A nanobody against a Flavobacterium DUF6881 protein

The target is a DUF6881 domain-containing protein from Flavobacterium, and the sequence used may be just one domain of it. The site is built mostly from strands and loops, with aromatic and aliphatic side chains set among many acidic ones. All structures and binding effects described here come from computation, not from experiment.

Target sequence: MKYYKINWTHEFIEEPFLVFIEINENGFEEKKIEFYKDSVIKIASNDFERETFLNPDKFYIEDYNYQSYKERISAVEISKIYFNMEWEKAIHMQCTNMPL

Starting nanobody: QVQLVESGGRLVQTGGSLRLSCAASGDNFRKTVLGWFRQAPGKEREFVAAISRSGRVTYYADSVAGRFTISRDNAKNTVALQMNSLKPEDTAIYYCAASRIYLFIGPYRYWGQGTQVTVSS

This is the structural model for those sequences.
Amino acid sequence: MKYYKINWTHEFIEEPFLVFIEINENGFEEKKIEFYKDSVIKIASNDFERETFLNPDKFYIEDYNYQSYKERISAVEISKIYFNMEWEKAIHMQCTNMPL
Amino acid sequence: QVQLVESGGRLVQTGGSLRLSCAASGDNFRKTVLGWFRQAPGKEREFVAAISRSGRVTYYADSVAGRFTISRDNAKNTVALQMNSLKPEDTAIYYCAASRIYLFIGPYRYWGQGTQVTVSS
Repeated sequence: MKYYKINWTHEFIEEPFLVFIEINENGFEEKKIEFYKDSVIKIASNDFERETFLNPDKFYIEDYNYQSYKERISAVEISKIYFNMEWEKAIHMQCTNMPL
Repeated sequence: QVQLVESGGRLVQTGGSLRLSCAASGDNFRKTVLGWFRQAPGKEREFVAAISRSGRVTYYADSVAGRFTISRDNAKNTVALQMNSLKPEDTAIYYCAASRIYLFIGPYRYWGQGTQVTVSS
């Protein structure tokens, strides 16, 4: 398992600016946390895709290295501990994730 | 894998309207950003319009803003470009594209074959 923090700088309405992902040994997303403006958070996993979805394509870190006048995206590898702390916080903030 | 097939390109007169359609195959249609690009003879391919995964956010190149409308229909797995007030400068091959990640303007992974739009004086 590998873990990434993705920063996406843009001015589009209703698009995430910060994303955390868990990537399995085959290179596919297994967990995702998307942070939106106005403190909106959306999550996805193999067991839960309601307001957002796991990317069905393989993860390539080189796709997360782009800059233009309107948007910039980058990704950095993070620790499992850091990801799990963010994941646990996001799960507890989701009233729709029954039961606790 | 996403496969994209454009249709609807033809000859139209200046001031006319045209609707392009792009059929997408595969289950991933609603999970990606979709866009339209164009390439005039002897010019680089340029961004025209993009639409978010939800269909609620759109972005247009300045040259087409107010004249073109991108839309998507997840039930039909299609994305469309409604082109109004066409000008000779809009003459190009138009390409449907699907993003690999979130980017609206950035590199797109999947491309259609293109459809020719010609706007006569």

Residues are numbered sequentially along each chain, not by an antibody scheme. At the start, the binder's CDR3 lies across the target's W8, F12, V19, Y64, Y66 and I73, and its backbone hydrogen-bonds to the target's E71. CDR1 meets the target's E49, F53 and P56, while CDR2 reaches F12, E34 and Y36. Each mutant is compared with the incumbent, the best design so far.

1. What happens with N28T/L103G, a threonine in CDR1 and a glycine in CDR3? The pair is predicted to be neutral. The binder's N28 rests on the target's P56, whereas threonine finds no steady partner. The binder's L103 lies against the target's Y66, E71 and I73, which glycine only grazes. New contacts elsewhere, including a salt bridge from the binder's D62 to the target's K70, may offset these losses. The starting design remains the incumbent.

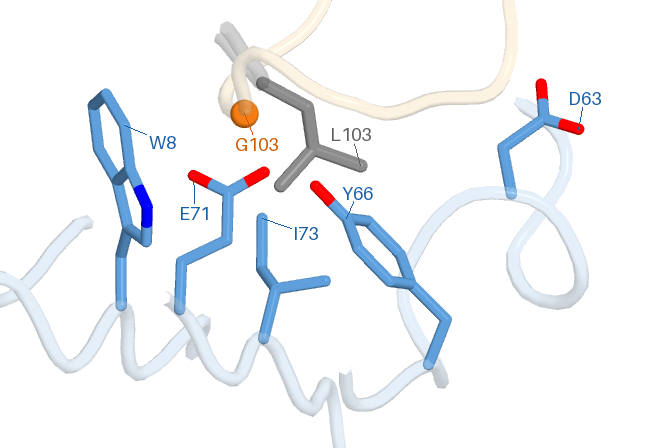
L103G beside the target's W8, D63, Y66, E71 and I73, with the old side chain gray, the new one orange and target residues blue. In every panel, a dashed line is a polar contact in that particular model; the text counts only contacts that most of the models share.

2. How does R56Y, in CDR2, fare? Predicted binding is weaker, and the change is dropped. Arginine and tyrosine both make only glancing contact with the target's E14, so the contacts do not explain the result. One possibility is that a positive charge helps near this acidic loop even without a close pairing.

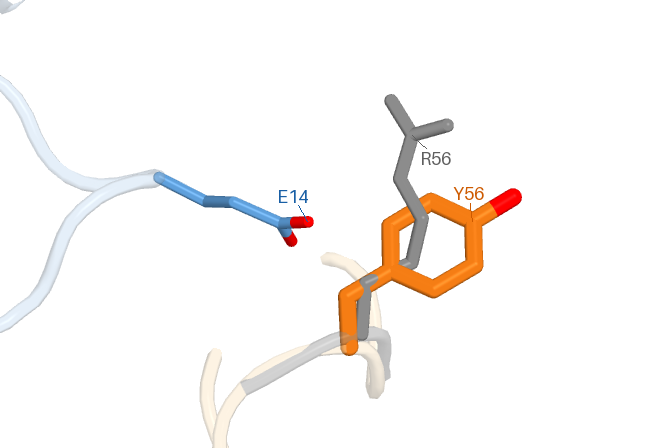
R56Y and the target's E14.

3. What does F104P do in CDR3? It is predicted to impair binding severely. The binder's F104 packs against the target's W8, F12 and E15, and its backbone hydrogen-bonds to E71. With proline, no reliable bound arrangement emerges. Proline lacks an amide hydrogen and restricts the backbone, so it plausibly disrupts the loop's pairing with E71. Phenylalanine stays.

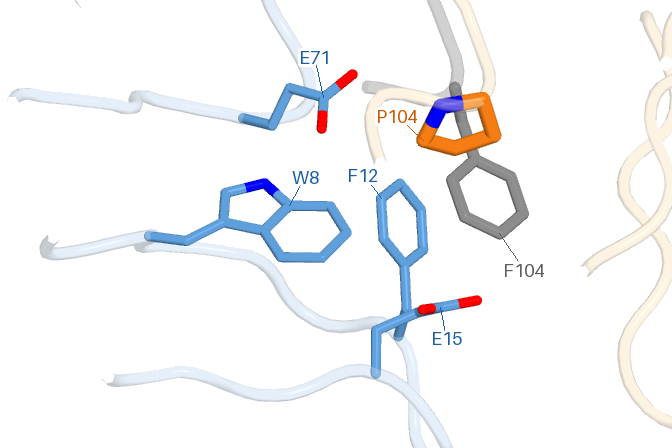
F104P with the target's W8, F12, E15 and E71.

4. And R30S, in CDR1? This mutant is a poorer predicted binder and is set aside. Neither side chain holds a steady contact with the target, although the binder's R100 loses its packing against the target's D63. The cause may be indirect, through loop shape or the loss of a positive charge facing an acidic target.

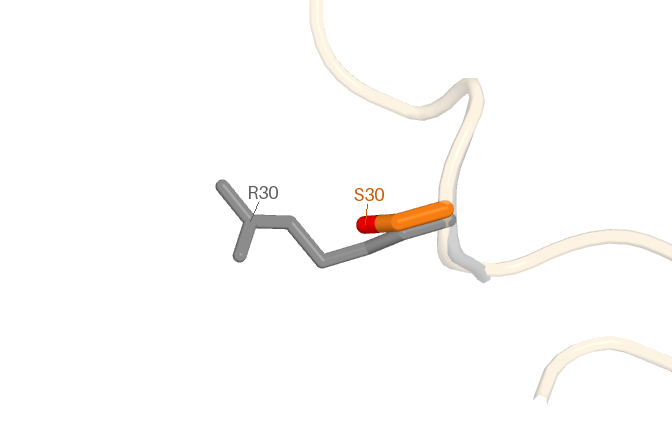
R30S, with no target residue near enough to be drawn.

5. What follows from I105E, in CDR3? Predicted binding is stronger, and this mutant becomes the incumbent. Isoleucine lies against the target's K70, while glutamate lies against Y66, and both keep the backbone hydrogen bond to E71. Elsewhere, the binder's D62 gains a salt bridge to the target's K70, the binder's R53 meets F53, and the binder's R100 shifts toward P56. Since the glutamate forms no salt bridge itself, the gain may come from this wider resettling.

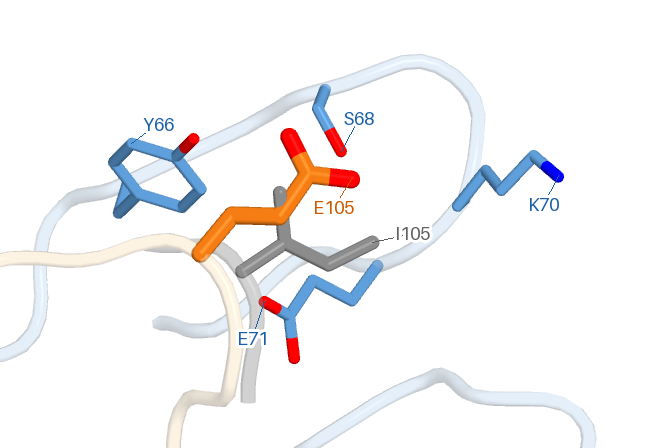
I105E among the target's Y66, S68, K70 and E71.

6. What comes of reversing a CDR3 charge with R109D? The change is predicted to be strongly deleterious. The binder's R109 packs on the target's Y60 and forms a salt bridge with D63, while aspartate makes no lasting contact. A carboxylate is probably repelled by this acidic stretch, which also includes D57. The incumbent keeps its arginine.

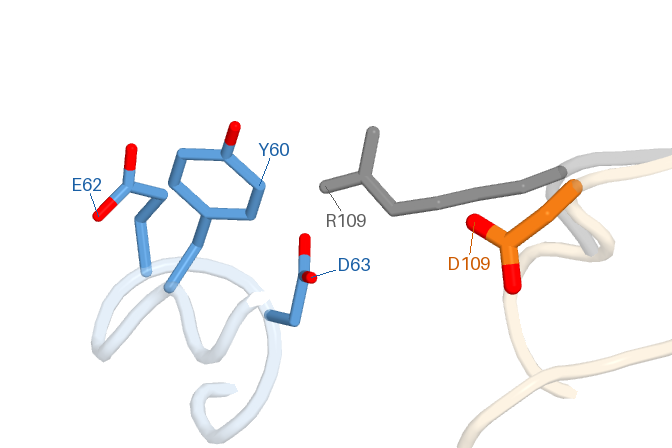
R109D near the target's Y60, E62 and D63.

7. How about S52R, in CDR2? It is predicted to impair binding and is not kept. Serine only brushes the target's E15, whereas arginine packs against it and forms a salt bridge. However, the binder's R53 loses its salt bridge to the target's E34, and the binder's V57 loses contact with E15. The long side chain seems to displace its neighbours, costing more than the new ion pair returns.

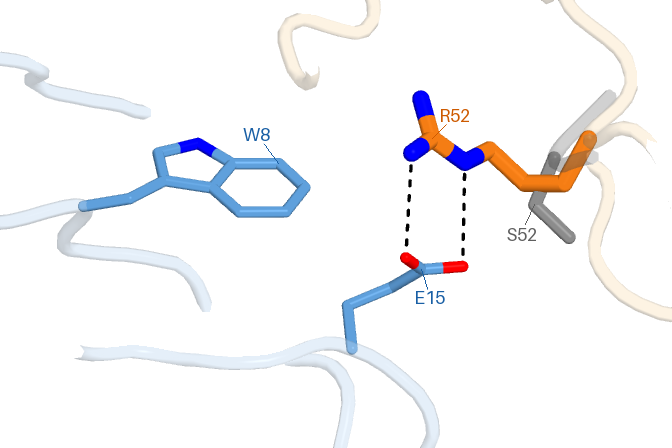
S52R with the target's W8 and E15.

8. What does a larger CDR3 ring, Y102W, bring? This mutant is a much poorer predicted binder. The binder's Y102 nestles among the target's W8, P16 and V19 and hydrogen-bonds to E34. Tryptophan keeps those nonpolar neighbours and adds I6, Y64 and I73, but loses E34. The pocket appears to need tyrosine's size and well-placed hydroxyl more than extra nonpolar surface, and tyrosine stays.

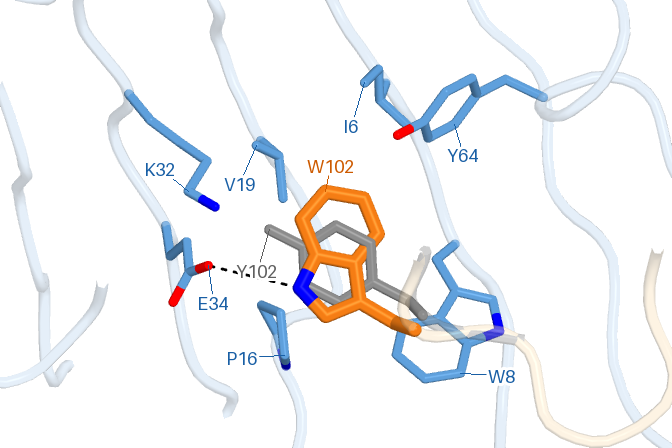
Y102W among the target's I6, W8, P16, V19, K32, E34 and Y64.

9. Where does R56K, in CDR2, leave us? Predicted binding is essentially unchanged, so the incumbent stands. Here the binder's arginine sits near the like-charged K42 of the target, while lysine just skims E14. Lysine is tolerated where tyrosine is not, which supports the inference that positive charge matters at this position.

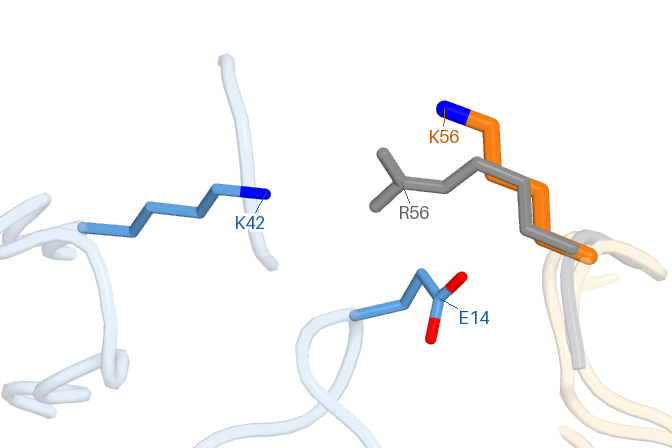
R56K with the target's E14 and K42.

10. What about two CDR3 changes at once, R100Y/F104L? Together they are predicted to be beneficial, and both pass into the new incumbent. The binder's Y100 gives up arginine's salt bridge to the target's D57 but packs along N55, P56 and D57, a loop surface that could suit a flat ring. The binder's L104 keeps the target's F12 and the backbone bond to E71, while letting go of W8 and E15. The binder's S52 and E105 also gain hydrogen bonds, to the target's E15 and S68 respectively. Neither change is tried alone, so the credit cannot be divided.

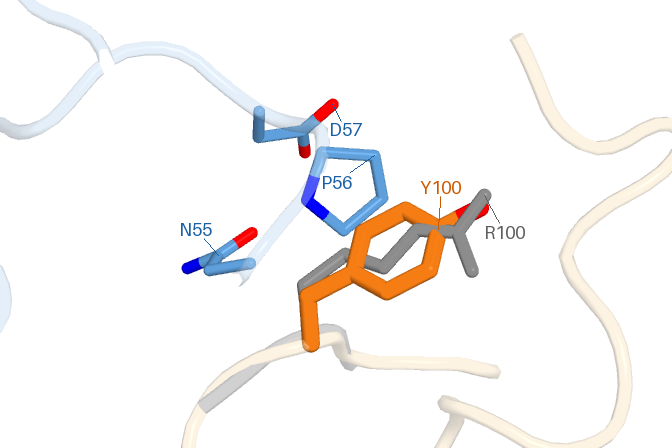
R100Y against the target's N55, P56 and D57.

11. How does R53E/L104I, spanning CDR2 and CDR3, turn out? The combination is predicted to be neutral and is not adopted. The binder's R53 has a salt bridge to the target's E34 but also lies close to the positive K32; glutamate engages neither. Isoleucine at 104 retains the target's F12 and the backbone bond to E71, and adds W8. Both changes may be harmless, or their effects may cancel.

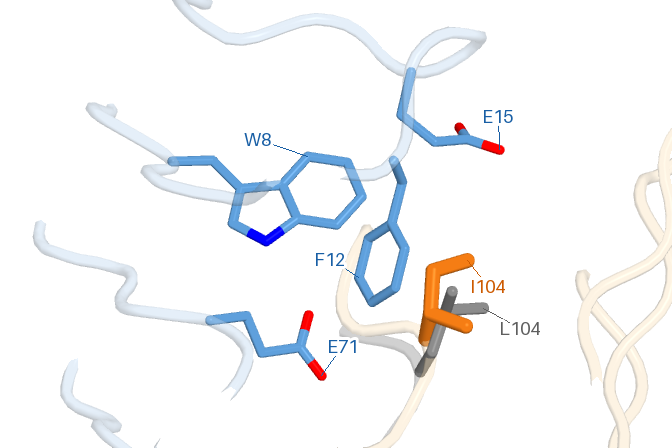
L104I with the target's W8, F12, E15 and E71.

12. What does R53W do in CDR2? Predicted binding stays about level, and arginine is retained. Tryptophan abandons the target's E34 and K32 and settles against the target's F53. With the previous mutant, this suggests that the salt bridge to E34 is worth little overall, perhaps because repulsion from K32 offsets it.

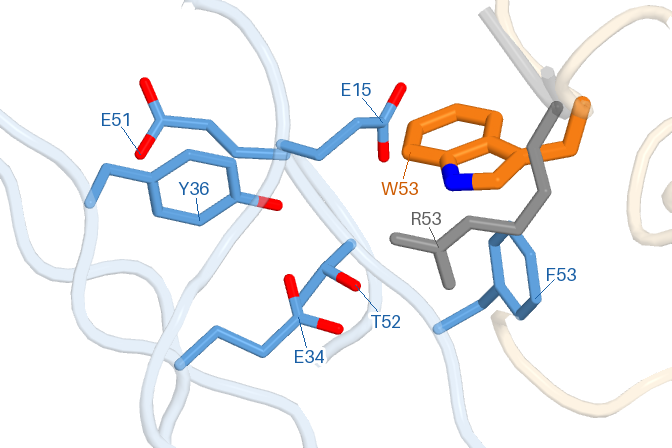
R53W near the target's E15, E34, Y36, E51, T52 and F53.

13. What is the effect of Y102R, in CDR3? Predicted binding is weaker, so the change is discarded. Tyrosine packs on the target's W8, P16 and V19 and here hydrogen-bonds to both K32 and E34. Arginine forms salt bridges with E15 and E34, but gives up that nonpolar packing and brings its charge near K32. Tryptophan keeps the packing without the polar contact and arginine does the reverse, so this pocket seems to want both.

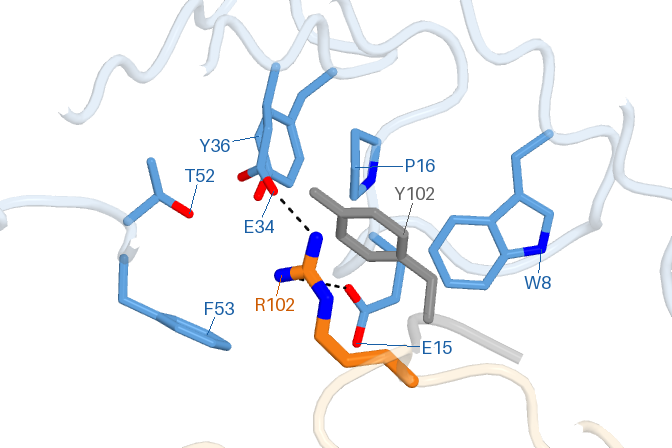
Y102R with the target's W8, E15, P16, E34, Y36, T52 and F53.

14. And E105L, also in CDR3? The change is predicted to be neutral, leaving glutamate in place. Leucine loses the hydrogen bond to the target's S68 but removes a like-charge approach to E71. It packs on K70, and its backbone bonds to both Y66 and E71. The earlier gain over isoleucine therefore probably does not depend on negative charge. Isoleucine's branching next to the backbone could be the difference, though the contacts do not establish this.

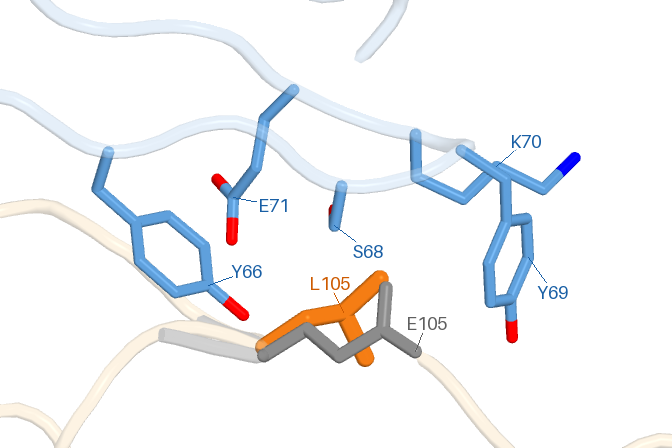
E105L beside the target's Y66, S68, Y69, K70 and E71.

15. What does V57T do in CDR2? It is predicted to improve binding, and the mutant takes over as incumbent. Threonine has nearly the shape of valine and keeps its packing against the target's F12 and E15. Its hydroxyl can also donate a hydrogen bond, and a new one appears with E15. The likely benefit is a polar contact gained without disturbing the fit.

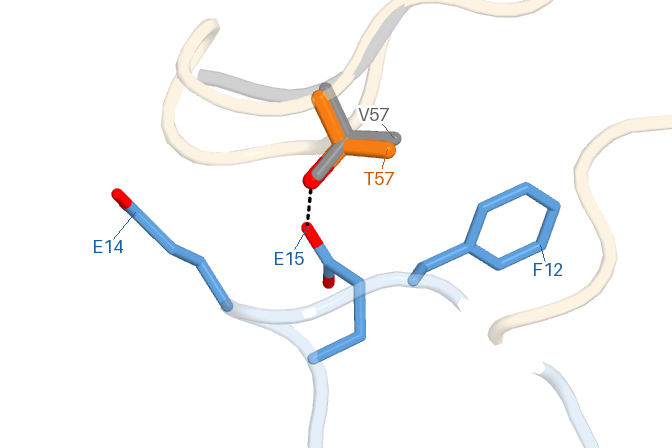
V57T with the target's F12, E14 and E15.

16. How does L104Y, in CDR3, compare? This mutant is a poorer predicted binder, and leucine stays. Tyrosine keeps the target's F12 and the backbone bond to E71, adds packing on W8 and E15, and hydrogen-bonds to E15. Meanwhile the binder's S52 switches from the target's E15 to E14, and the binder's R53 loses E34. The bulkier, polar ring may push CDR2 out of a better arrangement.

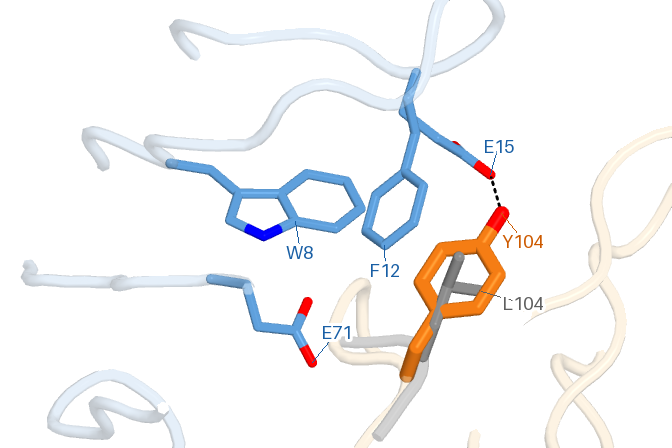
L104Y among the target's W8, F12, E15 and E71.

17. What does trimming a CDR3 side chain with I101V do? Predicted binding hardly moves, and the incumbent is unchanged. Both residues pack against the target's D63 and Y64, so isoleucine's extra carbon seems dispensable. The binder's R109 loses a salt bridge to the target's D57, with no evident cost.

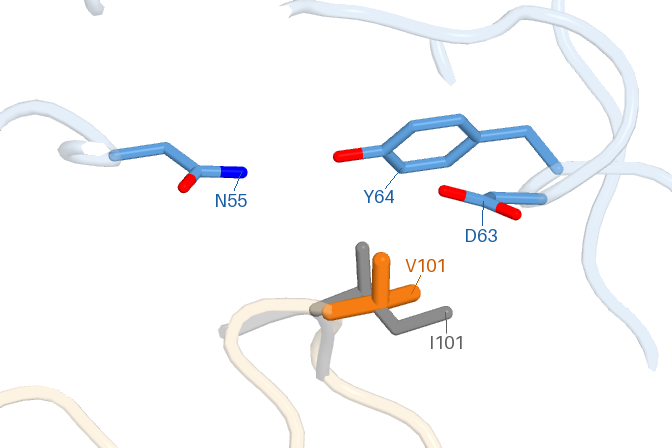
I101V near the target's N55, D63 and Y64.

18. What about S52G, in CDR2? It is predicted to be neutral and is not carried forward. Serine's hydrogen bond to the target's E15 disappears, and glycine is left with only a faint contact there. Given the loss with arginine, staying small appears to matter more here than bonding to E15.

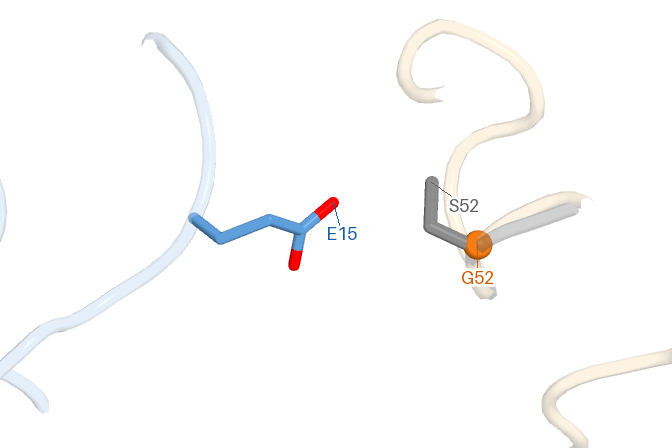
S52G and the target's E15.

19. What results from R109Y, in CDR3? The mutant is a comparable predicted binder, so arginine remains. In the incumbent, the binder's R109 forms a salt bridge with the target's D57; tyrosine instead packs on D63 and hydrogen-bonds to it. Set beside the large loss with aspartate, this suggests that the acidic patch accepts a hydrogen-bond donor, charged or not, but rejects another acid.

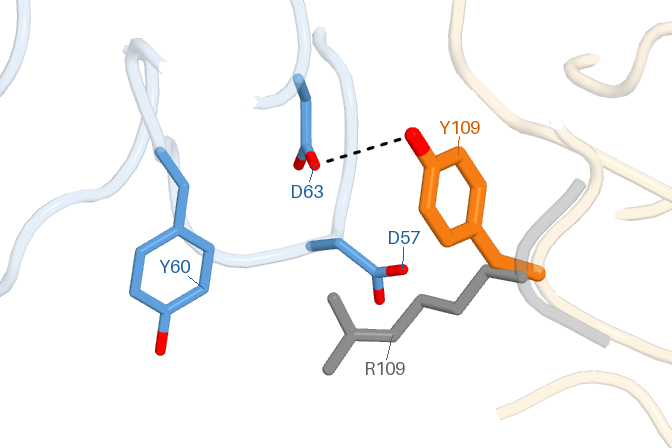
R109Y with the target's D57, Y60 and D63.

The best design overall is the mutant from trial 15, which carries V57T/R100Y/F104L/I105E. It is a far better predicted binder than the starting nanobody, and its interface is modelled with confidence.

Final nanobody: QVQLVESGGRLVQTGGSLRLSCAASGDNFRKTVLGWFRQAPGKEREFVAAISRSGRTTYYADSVAGRFTISRDNAKNTVALQMNSLKPEDTAIYYCAASYIYLLEGPYRYWGQGTQVTVSS

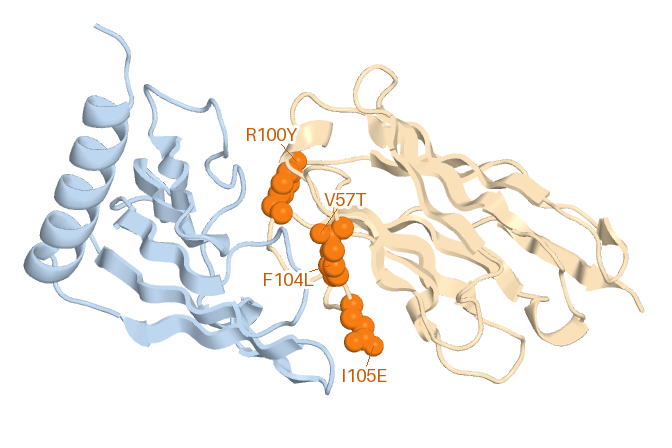
The whole final complex, with the target pale blue, the binder pale orange and the side chains that differ from the start shown as orange spheres.

What does this target want from a binder? The predictions favor an interface carried by CDR3, with tyrosine at binder position 102 packing on the target's W8, P16 and V19 while hydrogen-bonding to K32 and E34. They favor a backbone at 104 and 105 that can pair with the target's E71, with glutamate or leucine at 105. Leucine at 104, against the target's F12, is favored together with tyrosine at 100, along the target's N55 to D57. Position 101 takes isoleucine or valine, and 109 takes arginine or tyrosine facing the target's acidic D57 and D63.

Around the target's E14 and E15, the predictions favor a small residue at binder position 52, a positive one at 56 and threonine at 57, while 53 is permissive. In CDR1, they prefer arginine to serine at 30. They disfavor proline or tyrosine at 104, tryptophan or arginine at 102, aspartate at 109, arginine at 52 and tyrosine at 56. Several of those changes add contacts of their own yet weaken predicted binding, so a new contact is best judged alongside what it displaces.